# Fitting a nanobody to a halobacterial output domain

An aspartate sits in a short loop between two helical stretches, a negative charge beside a patch of valines, alanines and leucines. This site, which also takes in neighbouring strands, belongs to our target, a halobacterial output domain-containing protein from Natrarchaeobius.

The target sequence: MGPGESTTVTIVQEISDRDGVRPTDLEPPLYEVVDTEALDALFRSSGDDTDTATVRLEFTYRGYTVSVTGPQEVEIEPTRRSAESSSD

The binder is a nanobody, and its starting sequence is: EVQLVESGGGLVQPGGSLRLSCAASGSTNGNSIRAWYRQAPGKGRELVAGILKLGSTAYADSVKGRFTISRDNAKNTLYLQMNSLRPEDTAVYYCAFLEREGGYLFGPAYWGQGTLVTVSS

Structure prediction before any mutation:
């Protein structure tokens, strides 16, 4: 299987695209923020029907809130206070 | 060897709060995930919340927004703050320190004895 099945790779690719930098230029590197091996192991799919699908991991990285619910099921949103009231 | 002792369980009304503690003694070097699991009567054990070595957290969807995992590294203690409790949260809650094996696998290496939480209307 190629690198595209790794949750870690998905996060790096998406954020590098959003920030307009190469994945290798992300600072800090993702592994300094989250244990990338544990993250990948937690959500690795091998065709099993057992279940991490009920678990959500969230963390902050480069000003984004990253939410993971499964292999390649990654939600990335800019971190903000929940105040649609004001960003001022 | 790591020894884990849970405390803080009890009987609480729906909507109430409890704070669970897990005191660890012994060497914990190398742990990847510290976690709370629970087991309701007649069901399998499920992951409730985990905190990774660098501080990232994971929650089961059924508890997201109501439960908060935290830790005190100086006291080697893991916490679970449980708010807005519901009868379906009734279970024995276990803390677990999970270690990698071979760099890629993880699973519970050490378990506590469990602490009972009963949410009864």
């Amino acid at each position: 299987m190629g690198p595209g099945e790794s949750t870690t790779v998905t996060i790096v690719q998406e954020i590098s695209d959003r920030d307009g930098v190469r994945p290798t230029d992300l600072e800090p590197p993702l592994y300094e923020v989250v244990d990338t091996e544990a993250l990948d192991a937690l959500f690795r799919s091998s065709g099993d029907d057992t279940d991490t699908a009920t678990v959500r991991l969230e963390f902050t990285y480069r000003g984004y809130t990253v939410s993971v619910t499964g292999p390649q099921e990654v939600e990335i949103e800019p971190t903000r206070r929940s105040a649609e009231s004001s960003s001022d | 060897e790591v020894q884990l002792v849970e405390s803080g369980g009890g009987l609480v009304q729906p909507g109430g709060s409890l704070r669970l503690s897990c005191a660890a003694s012994g060497s914990t070097n190398g742990n990847s995930i510290r976690a709370w699991y629970r087991q309701a009567p007649g069901k399998g054990r499920e992951l409730v919340a985990g905190i990774l070595k660098l501080g990232s957290t994971a929650y089961a969807d059924s508890v997201k927004g109501r439960f908060t995992i935290s830790r005190d590294n100086a006291k080697n203690t893991l916490y679970l703050q449980m708010n807005s409790l519901r009868p379906e949260d009734t279970a024995v809650y276990y803390c677990a320190f999970l270690e990698r094996e071979g760099g890629y696998l993880f699973g519970p290496a050490y378990w506590g004895q469990g602490t009972l939480v009963t949410v009864s209307s």

Every structure and binding outcome here is computed, not measured. Numbering runs sequentially along each chain, without an antibody scheme. Edits are always to the binder, whose binding loops are CDR1, CDR2 and CDR3. Each design is built on the running best and compared with it. At first that is the starting nanobody, which has no reliable predicted placement on the target.

## The binder's loops

Hypothetically, would L52E with F106S make binding worse or better?

Result: Neither, as predicted. A CDR2 leucine becomes acidic and a CDR3 phenylalanine becomes small and polar. The binder is no more reliably placed than before, so there are no contacts to interpret, and the start remains the running best.

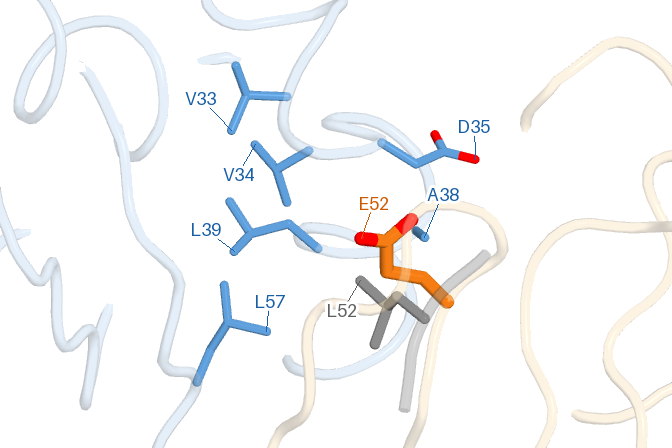
L52E near target V34, D35, A38 and L39, with the old side chain gray, the new one orange and target residues blue. Here and below, any dashes link polar atoms that lie close in one sampled model; some don't hold up in repeat predictions, and the text doesn't count them.

What are A58Y and G103K likely to do to binding?

Result: Likely diminish it. The edits put an aromatic ring with a hydroxyl into CDR2 and a long, charged side chain in place of a flexible CDR3 glycine. Neither version docks convincingly, leaving the loss unexplained, and both edits are dropped.

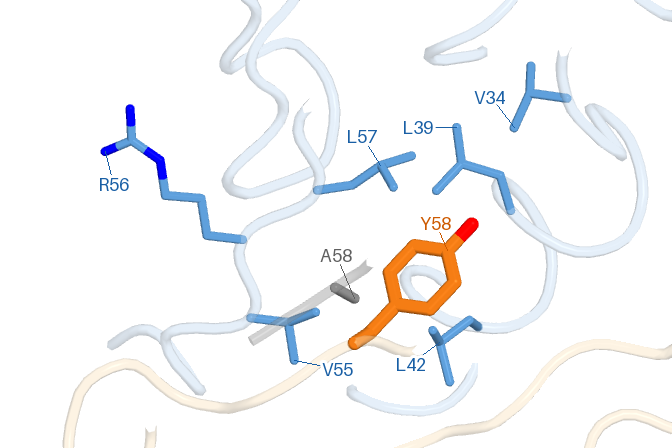
A58Y with target L42, V55, R56 and L57.

What's the likely effect of S32M with L52F?

Result: Likely a loss in binding. Both edits add hydrophobic bulk, in CDR1 and CDR2 respectively, but the binder's position stays uncertain and contacts offer no explanation. Neither is kept.

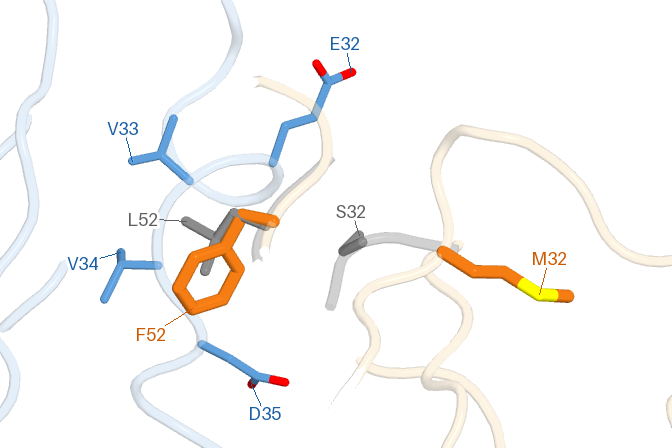
L52F and S32M near target E32, V33, V34 and D35, with the old binder laid onto the new pose.

What happens to binding in the S56D, Y59R variant?

Result: It likely stays put. Adding a negative and a positive charge to CDR2 still yields no dependable pose, so we continue from the start.

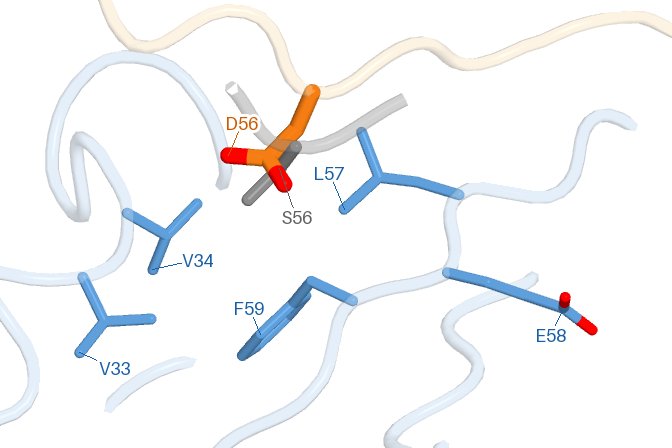
S56D with target V33, V34, L57, E58 and F59.

What is the binding consequence of A58F with F106R?

Result: Greatly enhanced binding is predicted, and the binder now has a credible pose. Its new F58, in CDR2, nestles against target L42, V55 and L57, bridging a helix and a strand. R106, in CDR3, makes no consistent contact with the target.

A phenyl ring can plausibly cover this greasy surface as alanine cannot, though removing the old ring at 106 may matter too, and the edits are not separated. Both go into the new running best.

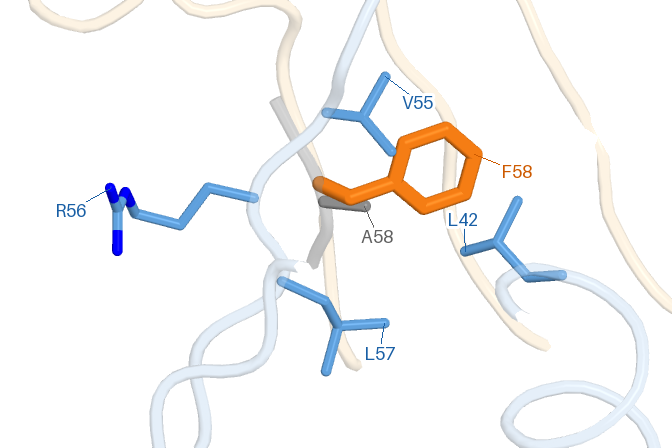
A58F with target L42, V55, R56 and L57.

## Along the target's helices and loop

Hypothetically, would I33L with L54W make binding worse or better?

Result: Much worse, by prediction. In the running best, binder I33 in CDR1 rests against target A38 and L42, while binder L54 in CDR2 lies along target E32, V33 and V34. The variant has no trustworthy pose. Shifted branching at 33 or a bulky ring at 54 could spoil the fit, and both are discarded.

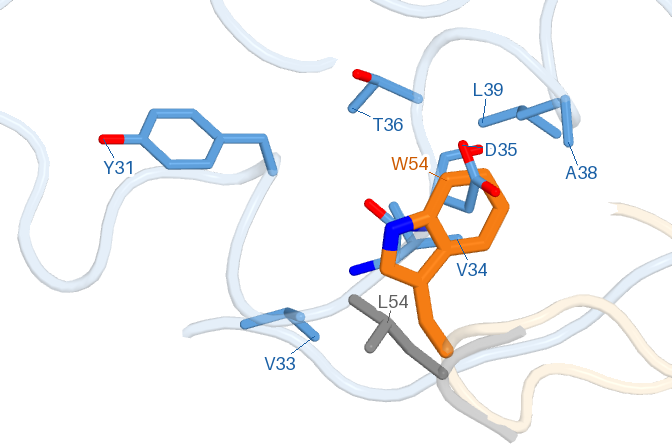
L54W near target Y31, V33, V34 and D35, with the variant laid onto the earlier design's pose.

What are L52F and K53R likely to do to binding?

Result: Likely diminish it. Binder L52 touches target A38, L39 and L57, and phenylalanine keeps these while reaching L42. Next door in CDR2, arginine only grazes target D35, as lysine does. These contacts don't account for the decline, and the running best stands.

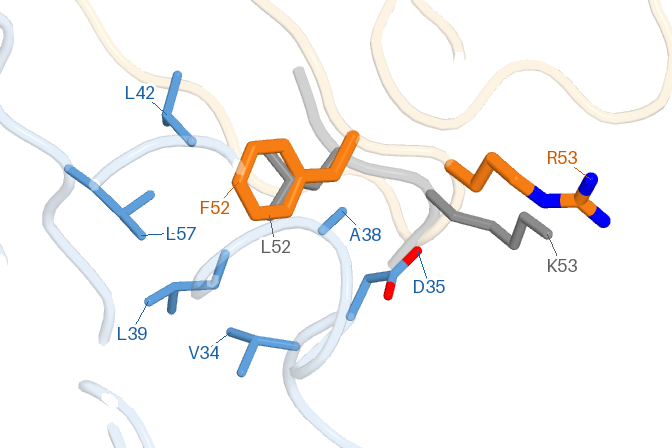
L52F and K53R with target D35, A38, L39, L42 and L57.

What's the likely effect of S32L with L52F?

Result: Likely a large loss in binding. Binder S32 only brushes target D35 and A38, whereas leucine settles against A38. F52 gains target V34 and L42 but gives up A38, and binder R100 in CDR3 loses touch with target A41. The enlarged side chains may be competing for room around A38. Neither is carried forward.

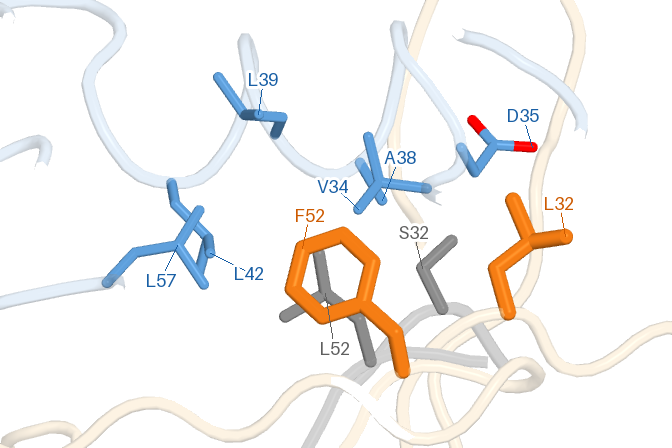
L52F and S32L with target V34, D35, A38, L39, L42 and L57.

What happens to binding in the L52F, Y104D variant?

Result: It likely goes down. F52 adds target D35 and L42 to leucine's contacts. In CDR3, Y104 leans against target R44, and the aspartate replacing it forms a salt bridge there. Meanwhile binder I33 loses target A38. The new contacts may not make up for the packing given up, and the pair is set aside.

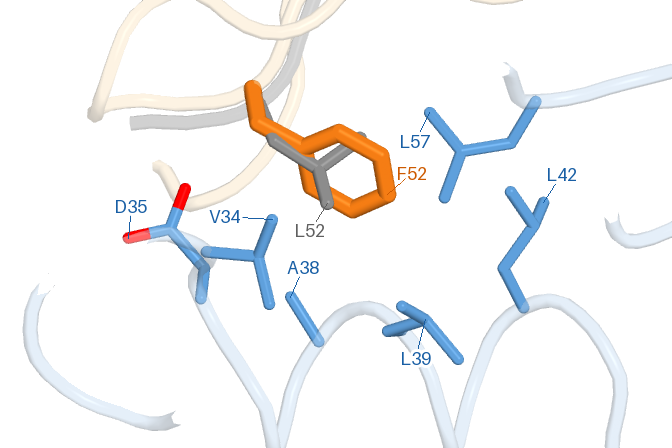
L52F with target V34, D35, A38, L39, L42 and L57.

What is the binding consequence of L52F with S56P?

Result: Enhanced binding is predicted. F52 keeps target A38, L39 and L57 and adds V34 and L42. Binder S56 only skims target V33, V34, L57 and F59, while proline sits firmly against V34 and F59. Elsewhere, binder S32 gains a hydrogen bond and R100 a salt bridge, both to target D35, although R100 leaves A41.

Proline offers a nonpolar ring and restricts the backbone, which may help CDR2 seat the phenylalanine. That would fit the losses seen when L52F has other partners, but neither edit is tested alone. Both join the running best.

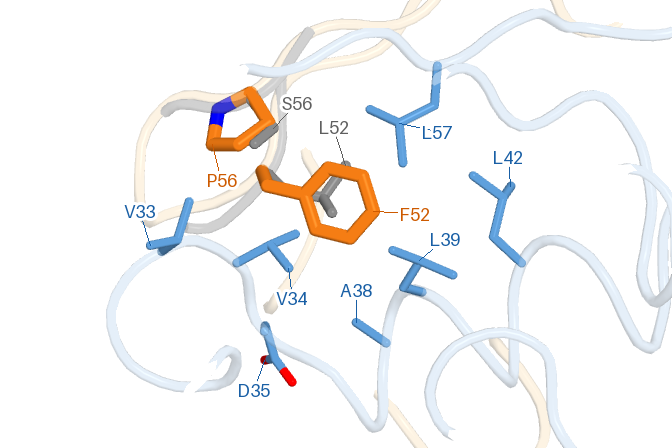
L52F and S56P with target V33, V34, A38, L39, L42 and L57.

## The target's strand and charged residues

Hypothetically, would F58D with R100M make binding worse or better?

Result: Much worse, by prediction. In the running best, F58 covers target L42, V55 and L57, while R100 forms salt bridges with target D35 and E37 and lies against E37 and A38. The variant cannot be placed with confidence. Burying aspartate among hydrophobic residues is probably costly, and methionine cannot form salt bridges. Both edits are dropped.

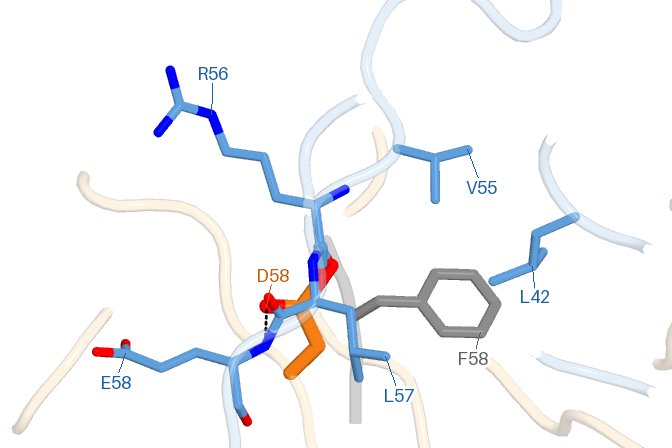
F58D with target L42, V55, R56, L57 and E58.

What are F58W and Y59F likely to do to binding?

Result: Likely diminish it sharply, with no dependable pose left. Binder Y59 bonds to target R56 backbone to backbone, which phenylalanine could also do. That casts suspicion on tryptophan, perhaps too large for the spot F58 occupies, though the lost hydroxyl at 59 cannot be excluded. The running best is unchanged.

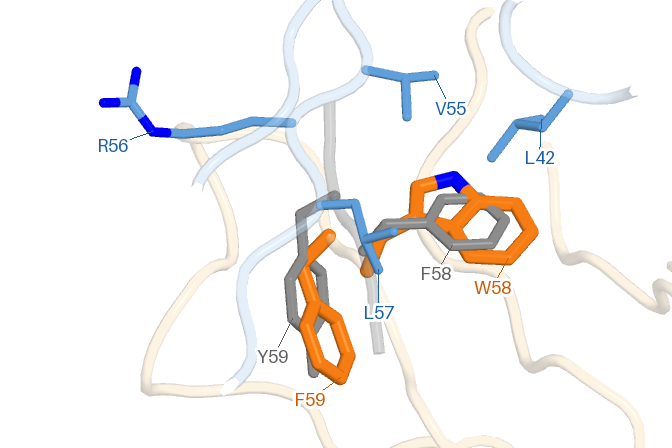
F58W and Y59F with target L42, V55, R56 and L57.

What's the likely effect of Y59E with L105W?

Result: Likely a large loss in binding. E59 preserves the backbone hydrogen bond to target R56. In CDR3, L105 meets target A41 and L42, whereas tryptophan meets A38 and A41. Uncovering L42 may hurt, as may adding negative charge against an acidic target. Neither edit is kept.

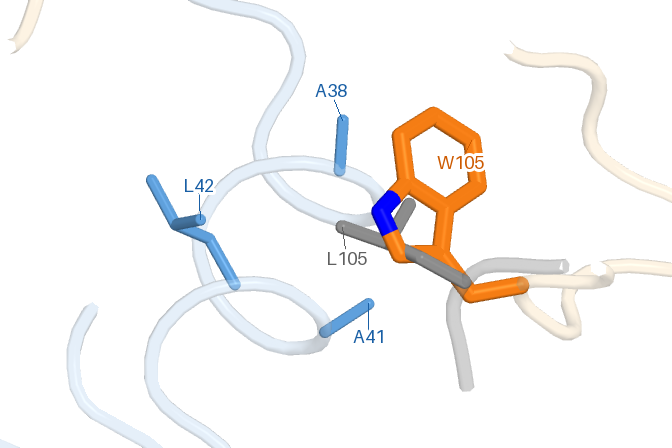
L105W with target A38, A41 and L42.

What happens to binding in the R100L, Y104D variant?

Result: It likely stays put. Leucine keeps R100's packing against target E37 and A38 but loses the salt bridges to D35 and E37. D104 swaps tyrosine's packing against target R44 for a salt bridge. The changes may offset each other, or both may matter little. R100's charge thus looks dispensable in this pairing, but the running best keeps R100 and Y104.

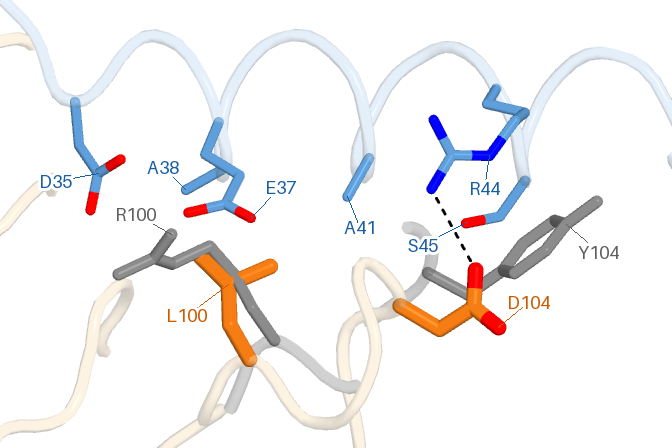
R100L and Y104D with target D35, E37, A38, A41, R44 and S45.

## Around the hydrophobic patch

What is the binding consequence of L54K with F58L?

Result: Greatly reduced binding is predicted. L54 lies against target V33 and V34, while lysine instead hydrogen-bonds to the backbone of target Y31 and makes a backbone-to-backbone bond with D35. L58 holds target V55 and L57 but falls short of L42.

Binder P56 gains target L57, yet F52 loses L42, and S32 and R100 lose their bonds to D35. The new polar contacts seem a poor trade for this wider loosening, and both edits are discarded.

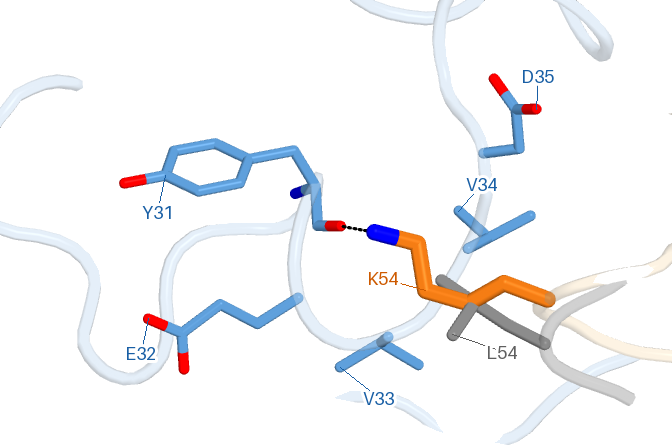
L54K with target Y31, E32, V33, V34 and D35.

Hypothetically, would F52Y with F58H make binding worse or better?

Result: Much worse, by prediction, and the pose becomes unreliable. Both phenylalanines contact target L42 and L57 within a nonpolar cluster. The replacements remain aromatic but bring a hydroxyl and ring nitrogens, which may find no hydrogen-bond partners there. The phenylalanines stay.

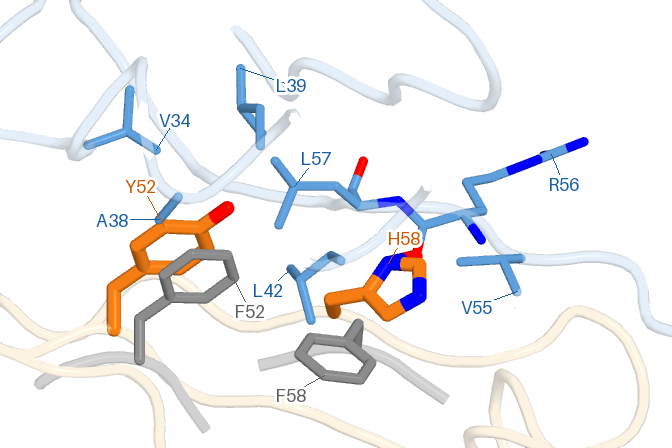
F52Y and F58H with target V34, A38, L39, L42, V55, R56 and L57.

What are I33W and Y104I likely to do to binding?

Result: Likely diminish it sharply. Binder I33 touches target A38 and Y104 lies against target R44, but the variant has no credible placement. Tryptophan may crowd the helix, and isoleucine lacks a flat face to offer arginine. Neither edit is adopted.

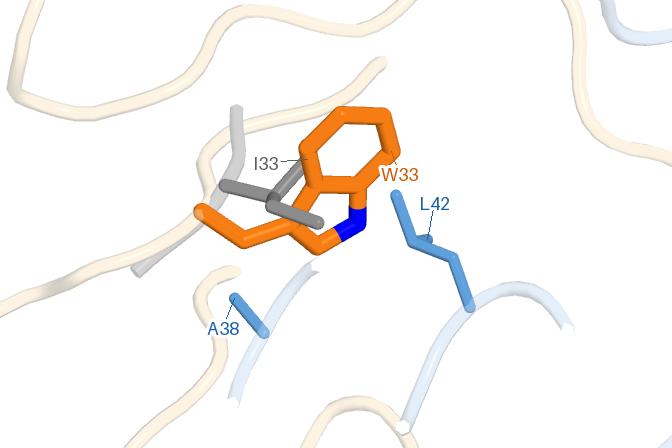
I33W with target A38 and L42.

## What this target wants

The best design overall carries L52F, S56P, A58F and F106R. It has a confidently modelled interface and is predicted to bind far better than the start.

Its sequence: EVQLVESGGGLVQPGGSLRLSCAASGSTNGNSIRAWYRQAPGKGRELVAGIFKLGPTFYADSVKGRFTISRDNAKNTLYLQMNSLRPEDTAVYYCAFLEREGGYLRGPAYWGQGTLVTVSS

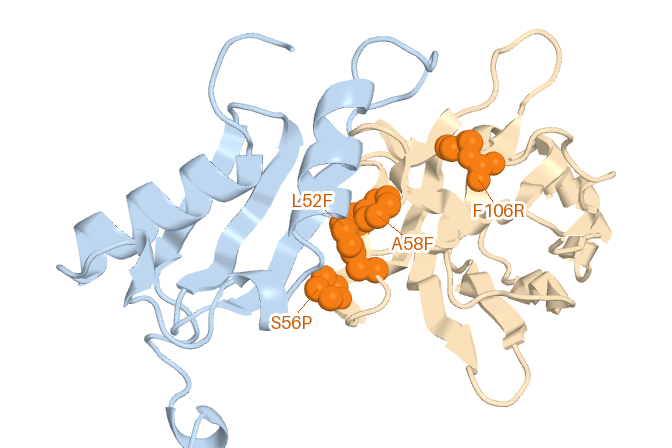
The final complex, with the target pale blue, the binder pale orange and side chains that differ from the start as orange spheres.

The predictions favor a hydrophobic core built from CDR2. Phenylalanine at binder 58 spans target L42, V55 and L57, and phenylalanine at 52, accompanied by proline at 56, extends the cover to target V34, A38, L39 and F59. Medium-sized aliphatic side chains surround them: binder L54 against target V33 and V34, I33 against A38, L105 against A41 and L42, and framework L47 against V55.

At the edges, the favored design uses binder S32 and R100 to engage target D35, with R100 also reaching E37. Backbone hydrogen bonds link binder Y59 to target R56 and D61 to T54, while binder G103 and Y104 meet target R44. Positions 100 and 104 tolerate leucine and aspartate together. Binder K64 sits near the like-charged target R56, a possible repulsion left untested.

The predictions argue against polar or charged groups in the core, tryptophan at binder 33, 54, 58 or 105, larger greasy residues at 32, and uncovering target L42. Since every design changes two positions, these preferences are inferences from pairs of edits.